# Substitutions in a minibinder against a DUF2325 domain-containing protein

The target was a DUF2325 domain-containing protein from Bacillaceae.

Target sequence: MNNTKKTIAIIGGDNKRTIEKLAKREGVNVLHHDGHVKGGGNRTLYKKYVRKADVVIILQGACCHESMYAMKDLCNVYSKPIDYQEGRGITGAFSKAVTLLSA

Starting binder sequence: GLLKRIKRLKKEYKELKKKIKKKGESKLLFAAKLIFIAIREMEREYRKVKKKGKKSKKARKRAIKKLRRELKELERFLKKIIKKLKKIKN

This is the structural model for those sequences.
């Protein structure tokens, strides 16, 4: 019965269109933001992403510290699995997500 | 080479996906899909590295070595899912 599409949220990186296209073909929702702060921060958007996500991955080399801290706090509040990938690699992010989900 | 390994993993994924869906294992299906998406993105990265033209030979070799390590991890995860699926009885 649990046929609802699963969602991965990724903060950081610039390959949003490519990843969304690949994920759509497999029936996976992707919520992506580049992780850069705009005036006043992005916490409202990040809250939306965290609430919808089944797993959250932060690309540490591709987002600012404020975004990392906000996502860490939000994932703690909403009890969402979160992990961090060093560098900017999207492939590494998905590997981290698989590791996290397999625990 | 690397592209041949990627093609093999893509075929294995397609068969694995059918089996997981048949058993109704939504968590394993999600993980398998993430592995497949990562493999597809790795394929794209590999093709870009091969097209770099006259850039440093050392830089290309390092990039390919990194991709090989990442592919090996994805292979390991896919095998892990296969093992978990075999333990699940109907």
């Amino acid at each position: 019965m649990n046929n609802t599409k699963k969602t991965i949220a990724i903060i950081g990186g610039d390959n949003k269109r490519t990843i969304e296209k690949l994920a759509k073909r497999e029936g996976v929702n992707v919520l992506h933001h580049d992780g850069h702060v705009k005036g006043g921060g992005n916490r409202t958007l990040y809250k939306k992403y965290v609430r919808k996500a089944d797993v959250v991955i932060i690309l540490q080399g591709a987002c600012c510290h404020e975004s990392m801290y906000a996502m860490k706090d939000l994932c703690n509040v909403y009890s969402k699995p979160i992990d961090y990938q060093e560098g900017r690699g999207i492939t590494g992010a998905f590997s981290k997500a698989v590791t996290l989900l397999s625990a | 080479g690397l592209l041949k390994r990627i093609k093999r993993l893509k075929k294995e994924y397609k068969e694995l996906k059918k089996k997981i869906k048949k058993k109704g294992e939504s968590k394993l299906l999600f993980a398998a899909k993430l592995i497949f998406i990562a493999i597809r993105e790795m394929e794209r990265e590999y093709r870009k590295v091969k097209k770099k033209g006259k850039k440093s030979k050392k830089a290309r070799k390092r990039a390919i070595k990194k991709l090989r390590r990442e592919l090996k991890e994805l292979e390991r995860f896919l095998k892990k899912i296969i093992k978990k699926l075999k333990k699940i009885k109907n």

All structures and changes in binding described here were predicted by computation, and none was measured.

## E41D

Binder Glu41, in helix 2, packed against target Ile19, and E41D shortened it by one methylene. Predicted affinity was far lower than for the starting design, which remained the incumbent. The model found no reliable pose, so contacts could not explain the loss.

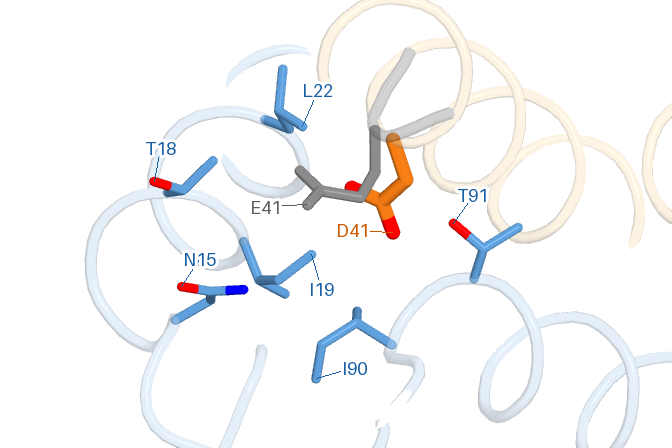
E41D overlaid on the earlier pose near target Ile19, Leu22 and Thr91, with the old side chain gray, the new one orange and target residues blue. Each close-up shows one of several predicted models, with close polar atoms joined by dashes; the text counts only contacts that most of the models share.

## L34M

L34M replaced a helix 2 leucine that sat against the target's hydrophobic Ile8, Phe94 and Val98. By the model, this variant was much less likely to bind, and it was dropped. Its placement was uncertain. Methionine is also nonpolar, but its longer, more flexible chain may have fitted this patch poorly.

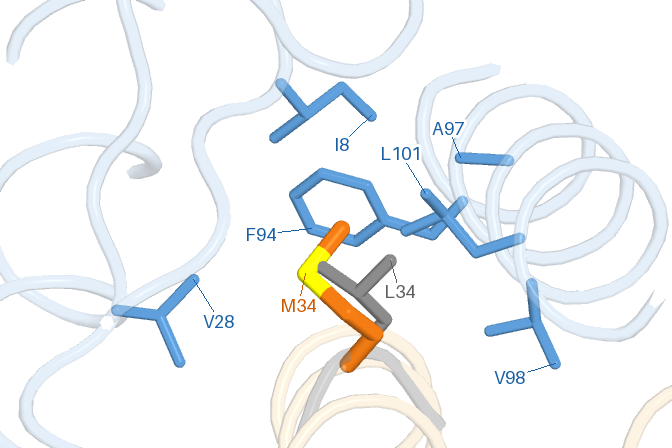
L34M with target Ile8, Phe94 and Val98.

## S26E

Binder Ser26, in helix 2, touched target Asn2 before the substitution S26E. Predicted affinity increased, making this variant the incumbent. The new glutamate formed a salt bridge with target Lys6, while binder Phe30 gained contact with target Thr7 and Asp54. Reaching an opposite charge probably helped seat this end of the helix.

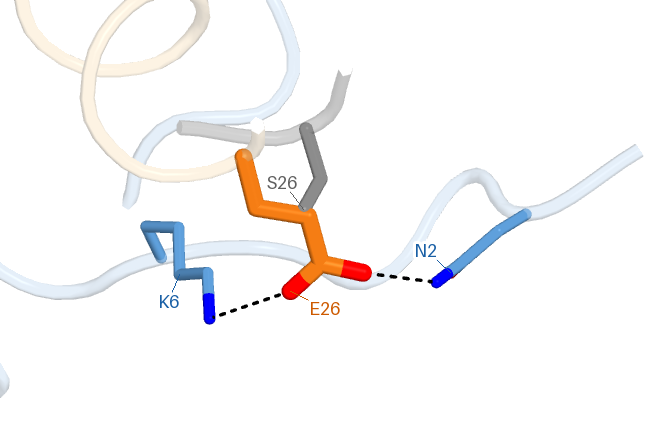
S26E with target Asn2 and Lys6.

## F36G

F36G removed a helix 2 aromatic ring that lay against target Glu26. The variant was expected to be a weaker binder and was not kept. Glycine scarcely reached that glutamate, and binder Phe30 lost target Thr7 and Ile8, although binder Arg40 gained a salt bridge to target Glu26. The lost packing may have mattered in this particular sequence.

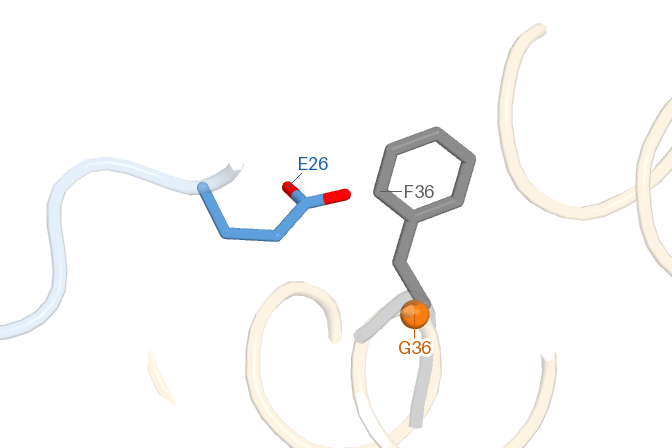
F36G with target Glu26.

## K17G and L34Y

Binder Lys17, in helix 1, formed a salt bridge with target Glu26, and binder Leu34 contacted target Ile8, Phe94 and Val98. With K17G and L34Y together, predicted affinity fell sharply, so the incumbent stood. No dependable pose emerged. Either removing the charge pair or crowding a hydrophobic patch with tyrosine could have been responsible.

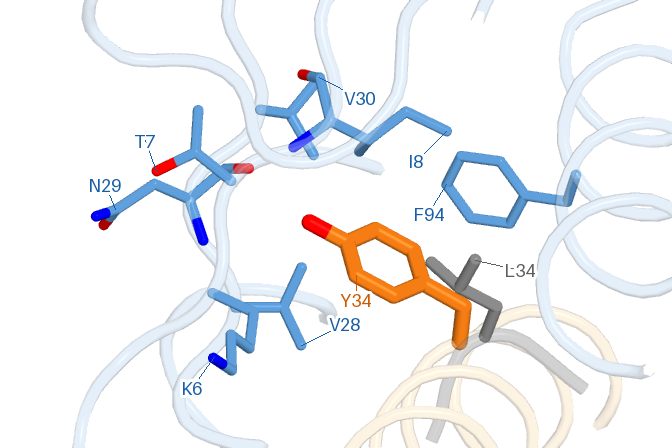
L34Y overlaid on the earlier pose, near target Ile8, Val28 and Phe94.

## K33E

K33E reversed the charge of a helix 2 lysine that hydrogen-bonded to the backbone of target Glu26 and packed against that residue and Val28. The model rated binding far less likely, and the variant was discarded. It could not be placed with confidence. Glutamate cannot normally donate a hydrogen bond, and the target's acid may also have repelled it.

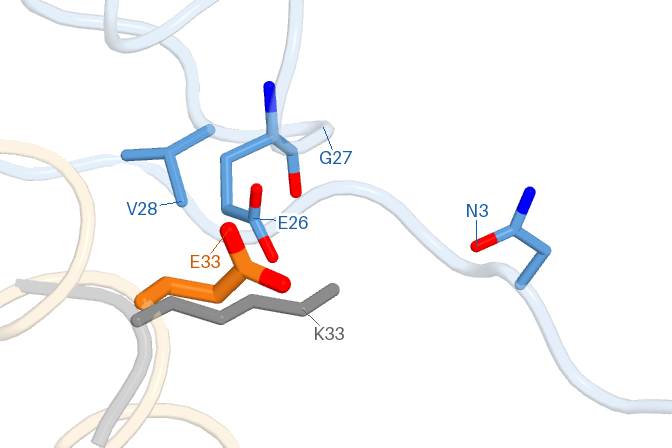
K33E overlaid on the earlier pose, beside target Glu26, Gly27 and Val28.

## K21R

Binder Lys21, in helix 1, had no lasting contact with the target, and K21R preserved its charge. Predicted affinity was much lower, leaving the incumbent in place. Arginine made no stable contact either. Binder Phe30 lost target Thr7, Asp54 and Val55, while helix 3 gained contacts with target Thr91. Why so mild a substitution had this effect was unclear.

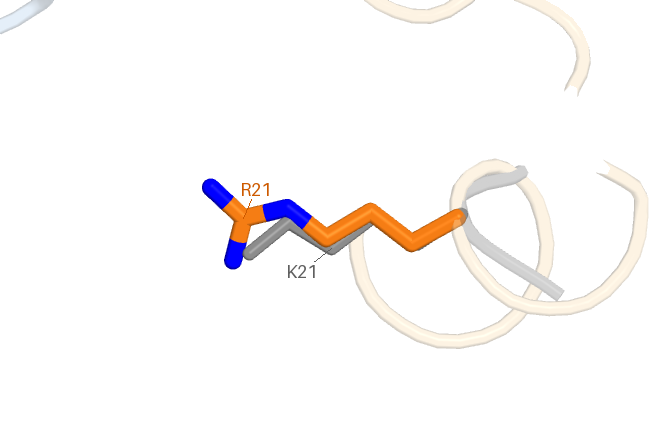
K21R with the old binder overlaid on the new pose and no target residue close enough to draw.

## A31I and K33Q

In helix 2, binder Ala31 touched target Val98 and Leu101, while Lys33 bonded to the backbone of target Glu26 and packed on it and Val28. Combining A31I and K33Q gave what was expected to be a stronger binder, the new incumbent. Ile31 rested on target Leu101, and Gln33 retained the lysine's contacts, suggesting that this site needed a hydrogen-bond donor more than a positive charge. Binder Glu45 also gained a hydrogen bond to target Thr91. Neither substitution could be credited alone.

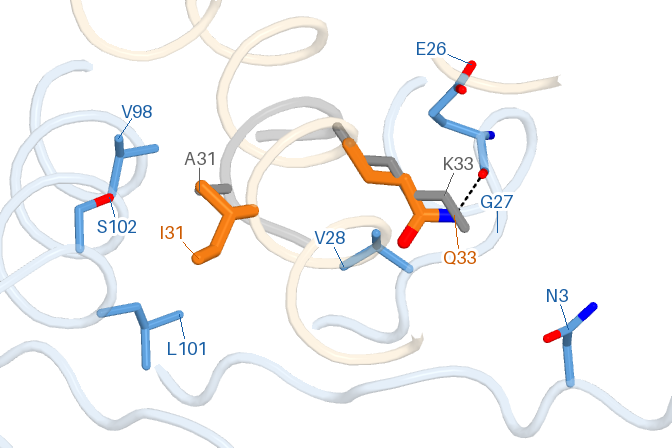
A31I and K33Q with target Glu26, Val28, Val98 and Leu101.

## E41D with Glu26, Ile31 and Gln33

Binder Glu41 still packed against target Ile19 when E41D was applied to the updated sequence. Predicted affinity was higher, and the variant became the incumbent. Asp41 hydrogen-bonded to both the backbone and side chain of target Thr91 and packed against Leu22 and Ile90, while binder Glu45 lost its hold on Thr91. The shorter acid seemed to suit this loop-side polar site, but its earlier failure implied that the benefit depended on the intervening substitutions.

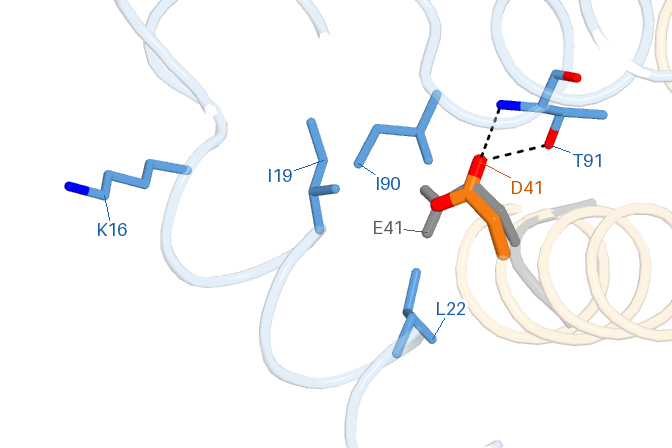
E41D with target Ile19, Leu22, Ile90 and Thr91.

## K65R

K65R exchanged one basic residue for another at a helix 3 position with no persistent target contact. Predicted affinity was essentially unchanged, and lysine was retained. Arginine also stayed clear of the target, which probably accounted for the tolerance.

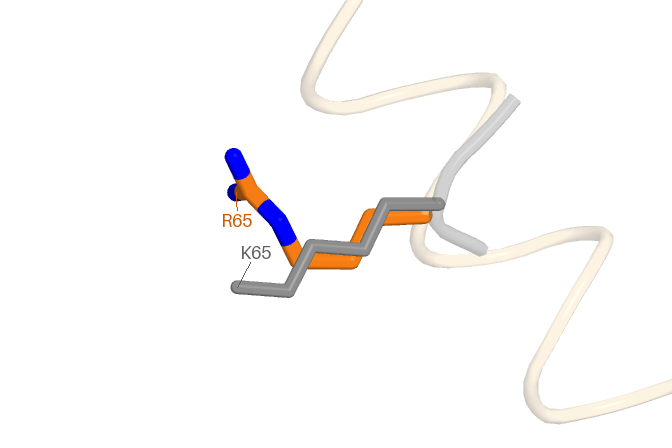
K65R, with no target residue near enough to draw.

## F36G with Ile31, Gln33 and Asp41

Binder Phe36 still lay on target Glu26 when F36G was repeated. By the model, the variant was about as likely to bind as the incumbent, which stayed. Glycine again only grazed target Glu26, and binder Arg40 again formed a salt bridge with it. This time Phe30 lost no contacts, so the ring's value apparently depended on the surrounding sequence.

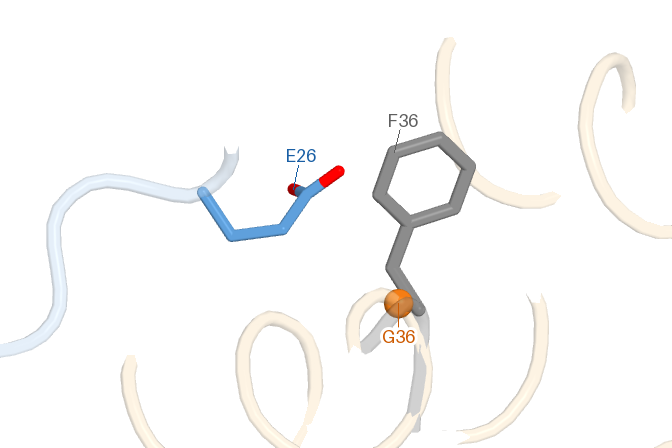
F36G in the later sequence, with target Glu26.

## Y13H and E26A

Binder Tyr13, in helix 1, hydrogen-bonded to and packed on target Glu26, whereas the binder's own Glu26 by now only brushed target Lys6. Y13H with E26A lowered predicted affinity greatly and was rejected. Neither new residue held a contact, the binder shifted, and its Phe30 lost target Lys6 and Asp54. Histidine may have been too short to replace the tyrosine hydroxyl, but the two effects could not be separated.

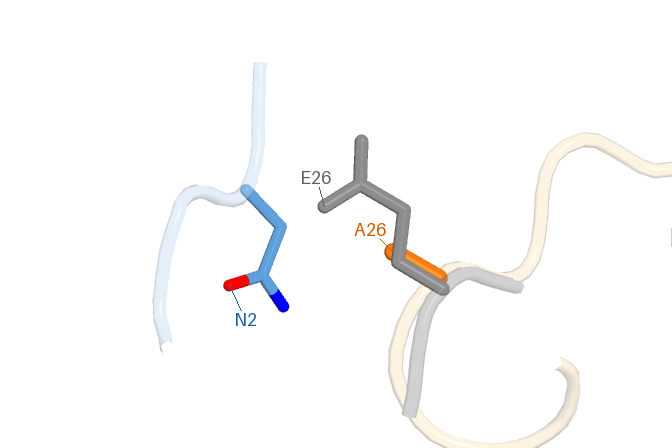
E26A near target Asn2, with the old binder overlaid on the new pose.

## F30A and E70I

Binder Phe30, in helix 2, lay against target Lys6, Val28, Asp54, Val55 and Leu101, and Glu70, in helix 3, touched target Thr91. The variant carrying F30A and E70I was expected to be a far weaker binder and was set aside. Its pose was unresolved. Losing the ring's broad packing was a plausible cause, though E70I may have contributed.

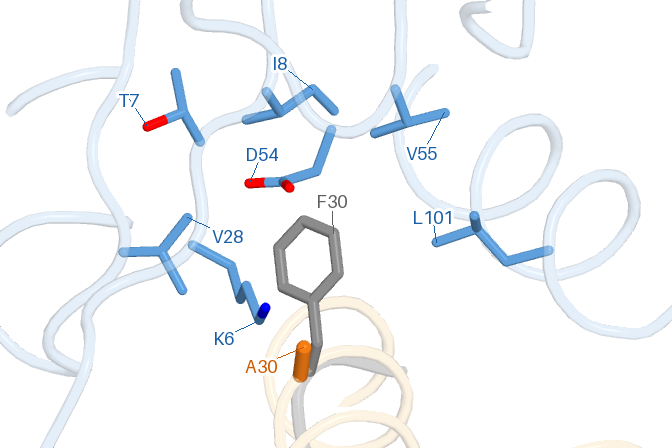
F30A overlaid on the earlier pose, among target Lys6, Val28, Asp54, Val55 and Leu101.

## L74N

L74N made a helix 3 position polar where leucine had only slight contact with target Ser95. Predicted affinity decreased steeply, and the incumbent was kept. Asparagine made no steady contact, the pose moved, and binder Lys27 lost its hydrogen bond to the backbone of target Leu101. Leucine may have supported the binder's own helical core, a role that interface contacts would not reveal.

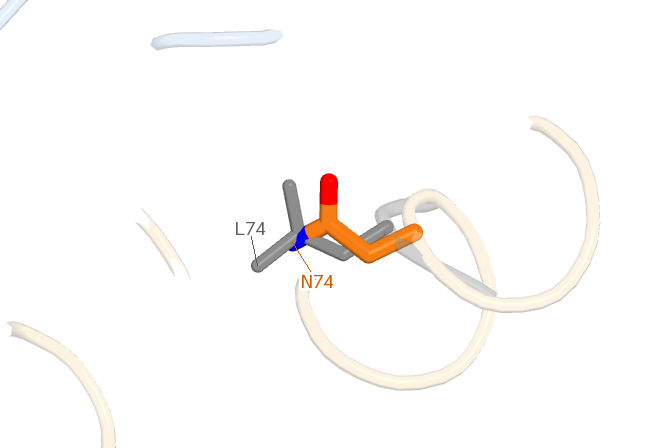
L74N with the old binder overlaid on the new pose and no target residue within drawing range.

## F30W and L34W

F30W and L34W enlarged both the binder ring lying against target Lys6, Val28, Asp54, Val55 and Leu101 and the leucine touching target Phe94. The variant was much less likely to bind, by the model, and went no further. No convincing pose was found. Tryptophans one helical turn apart may have been too bulky for the helix to sit flush.

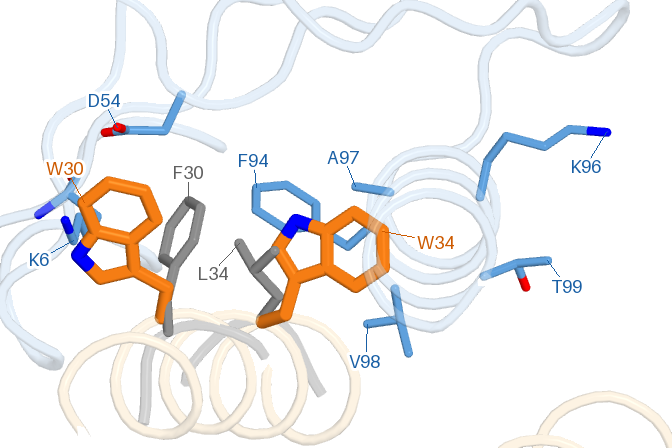
F30W and L34W overlaid on the earlier pose, near target Lys6, Asp54, Phe94 and Val98.

## D41L and E70A

Binder Asp41 hydrogen-bonded to target Thr91 and packed on Leu22 and Ile90, while binder Glu70 also touched Thr91. After D41L and E70A, predicted affinity was lower, so neither was carried forward. Leu41 packed against target Leu22, Thr91 and Phe94 without those hydrogen bonds, and Ala70 lost contact. Nonpolar packing probably failed to replace the polar bonds, although D41L was not tested alone.

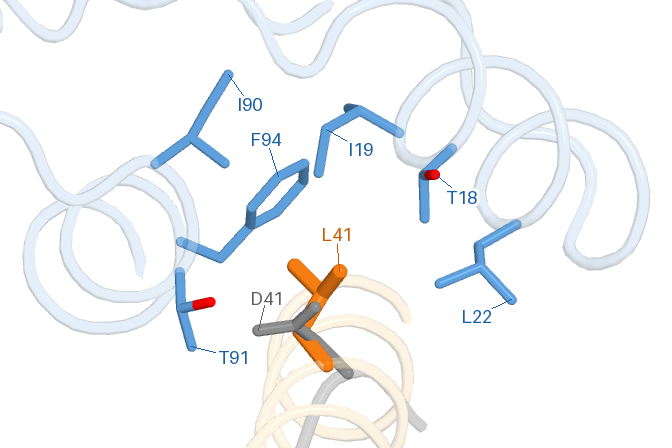
D41L with target Leu22, Ile90, Thr91 and Phe94.

## F77L

Binder Phe77, in helix 3, packed on target Ser95 and Val98 before F77L. Predicted affinity held about level, and the incumbent remained. Leucine reached the same partners, suggesting that a sizeable nonpolar side chain sufficed without being aromatic.

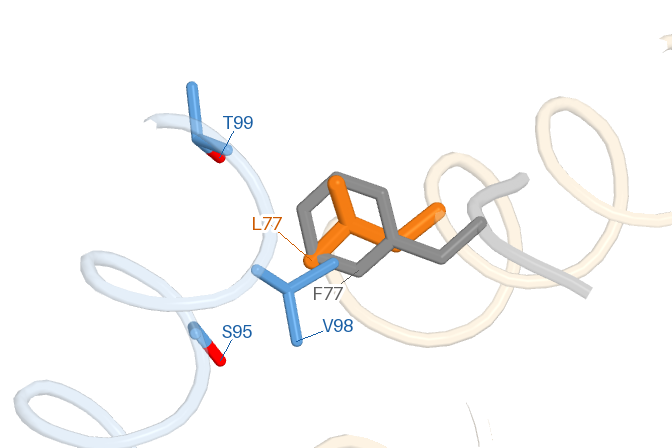
F77L with target Ser95, Val98 and Thr99.

## I35L

I35L replaced a helix 2 isoleucine touching target Val98 with its isomer. The variant was expected to bind about equally well and was not adopted. Leu35 made only slight contact with Val98, but binder Leu34 regained target Ile8, perhaps compensating.

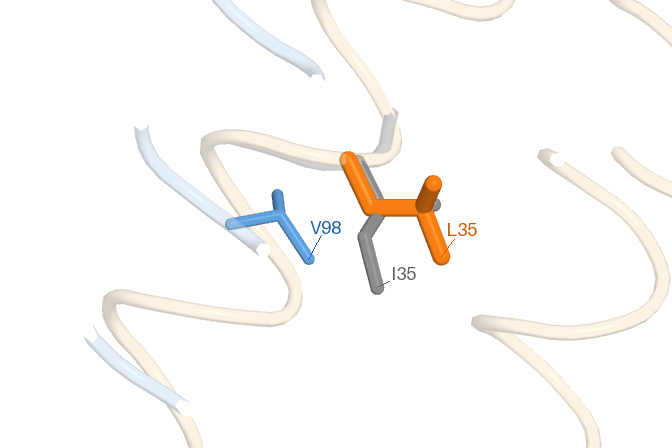
I35L with target Val98.

## The resulting design

The best design carried S26E, A31I, K33Q and E41D. Its predicted affinity was far higher than that of the starting design, and its interface was modelled with confidence.

Final binder sequence: GLLKRIKRLKKEYKELKKKIKKKGEEKLLFIAQLIFIAIRDMEREYRKVKKKGKKSKKARKRAIKKLRRELKELERFLKKIIKKLKKIKN

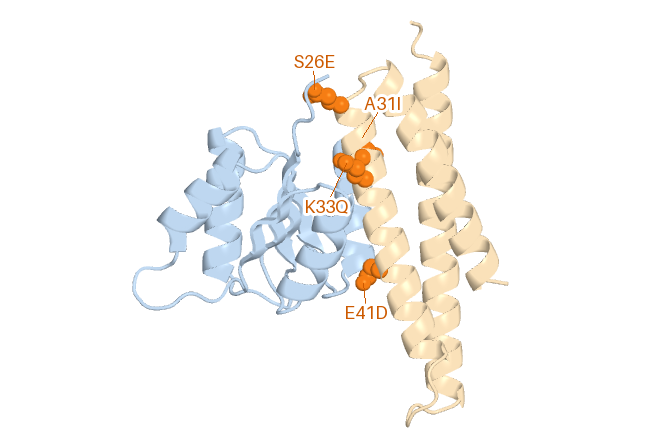
The final complex, with the target pale blue, the binder pale orange and side chains that differ from the start as orange spheres.

## What the predictions favored

The predictions favored a nonpolar face on binder helix 2, with Phe30, Ile31, Leu34, Ile35 and Ile37 covering the target surface around Val28, Phe94, Val98 and Leu101. Every variant that altered position 30 or 34 fared much worse, although only L34M was tested alone. Positions 35 and 77 accepted leucine.

Polar groups flanked this face. Target Glu26 was met by binder Tyr13, Lys17 and a hydrogen-bond donor at position 33. An acid at binder position 26, near target Lys6, helped when introduced. Aspartate at position 41 bonded to target Thr91 and was favored, but only after the other retained substitutions were in place.

The predictions argued against an acid at binder position 33, longer or bulkier residues at 34, and asparagine at 74. They also cautioned against assuming that a position without target contacts, such as 21, was free to change, or that a substitution would behave alike in different sequences.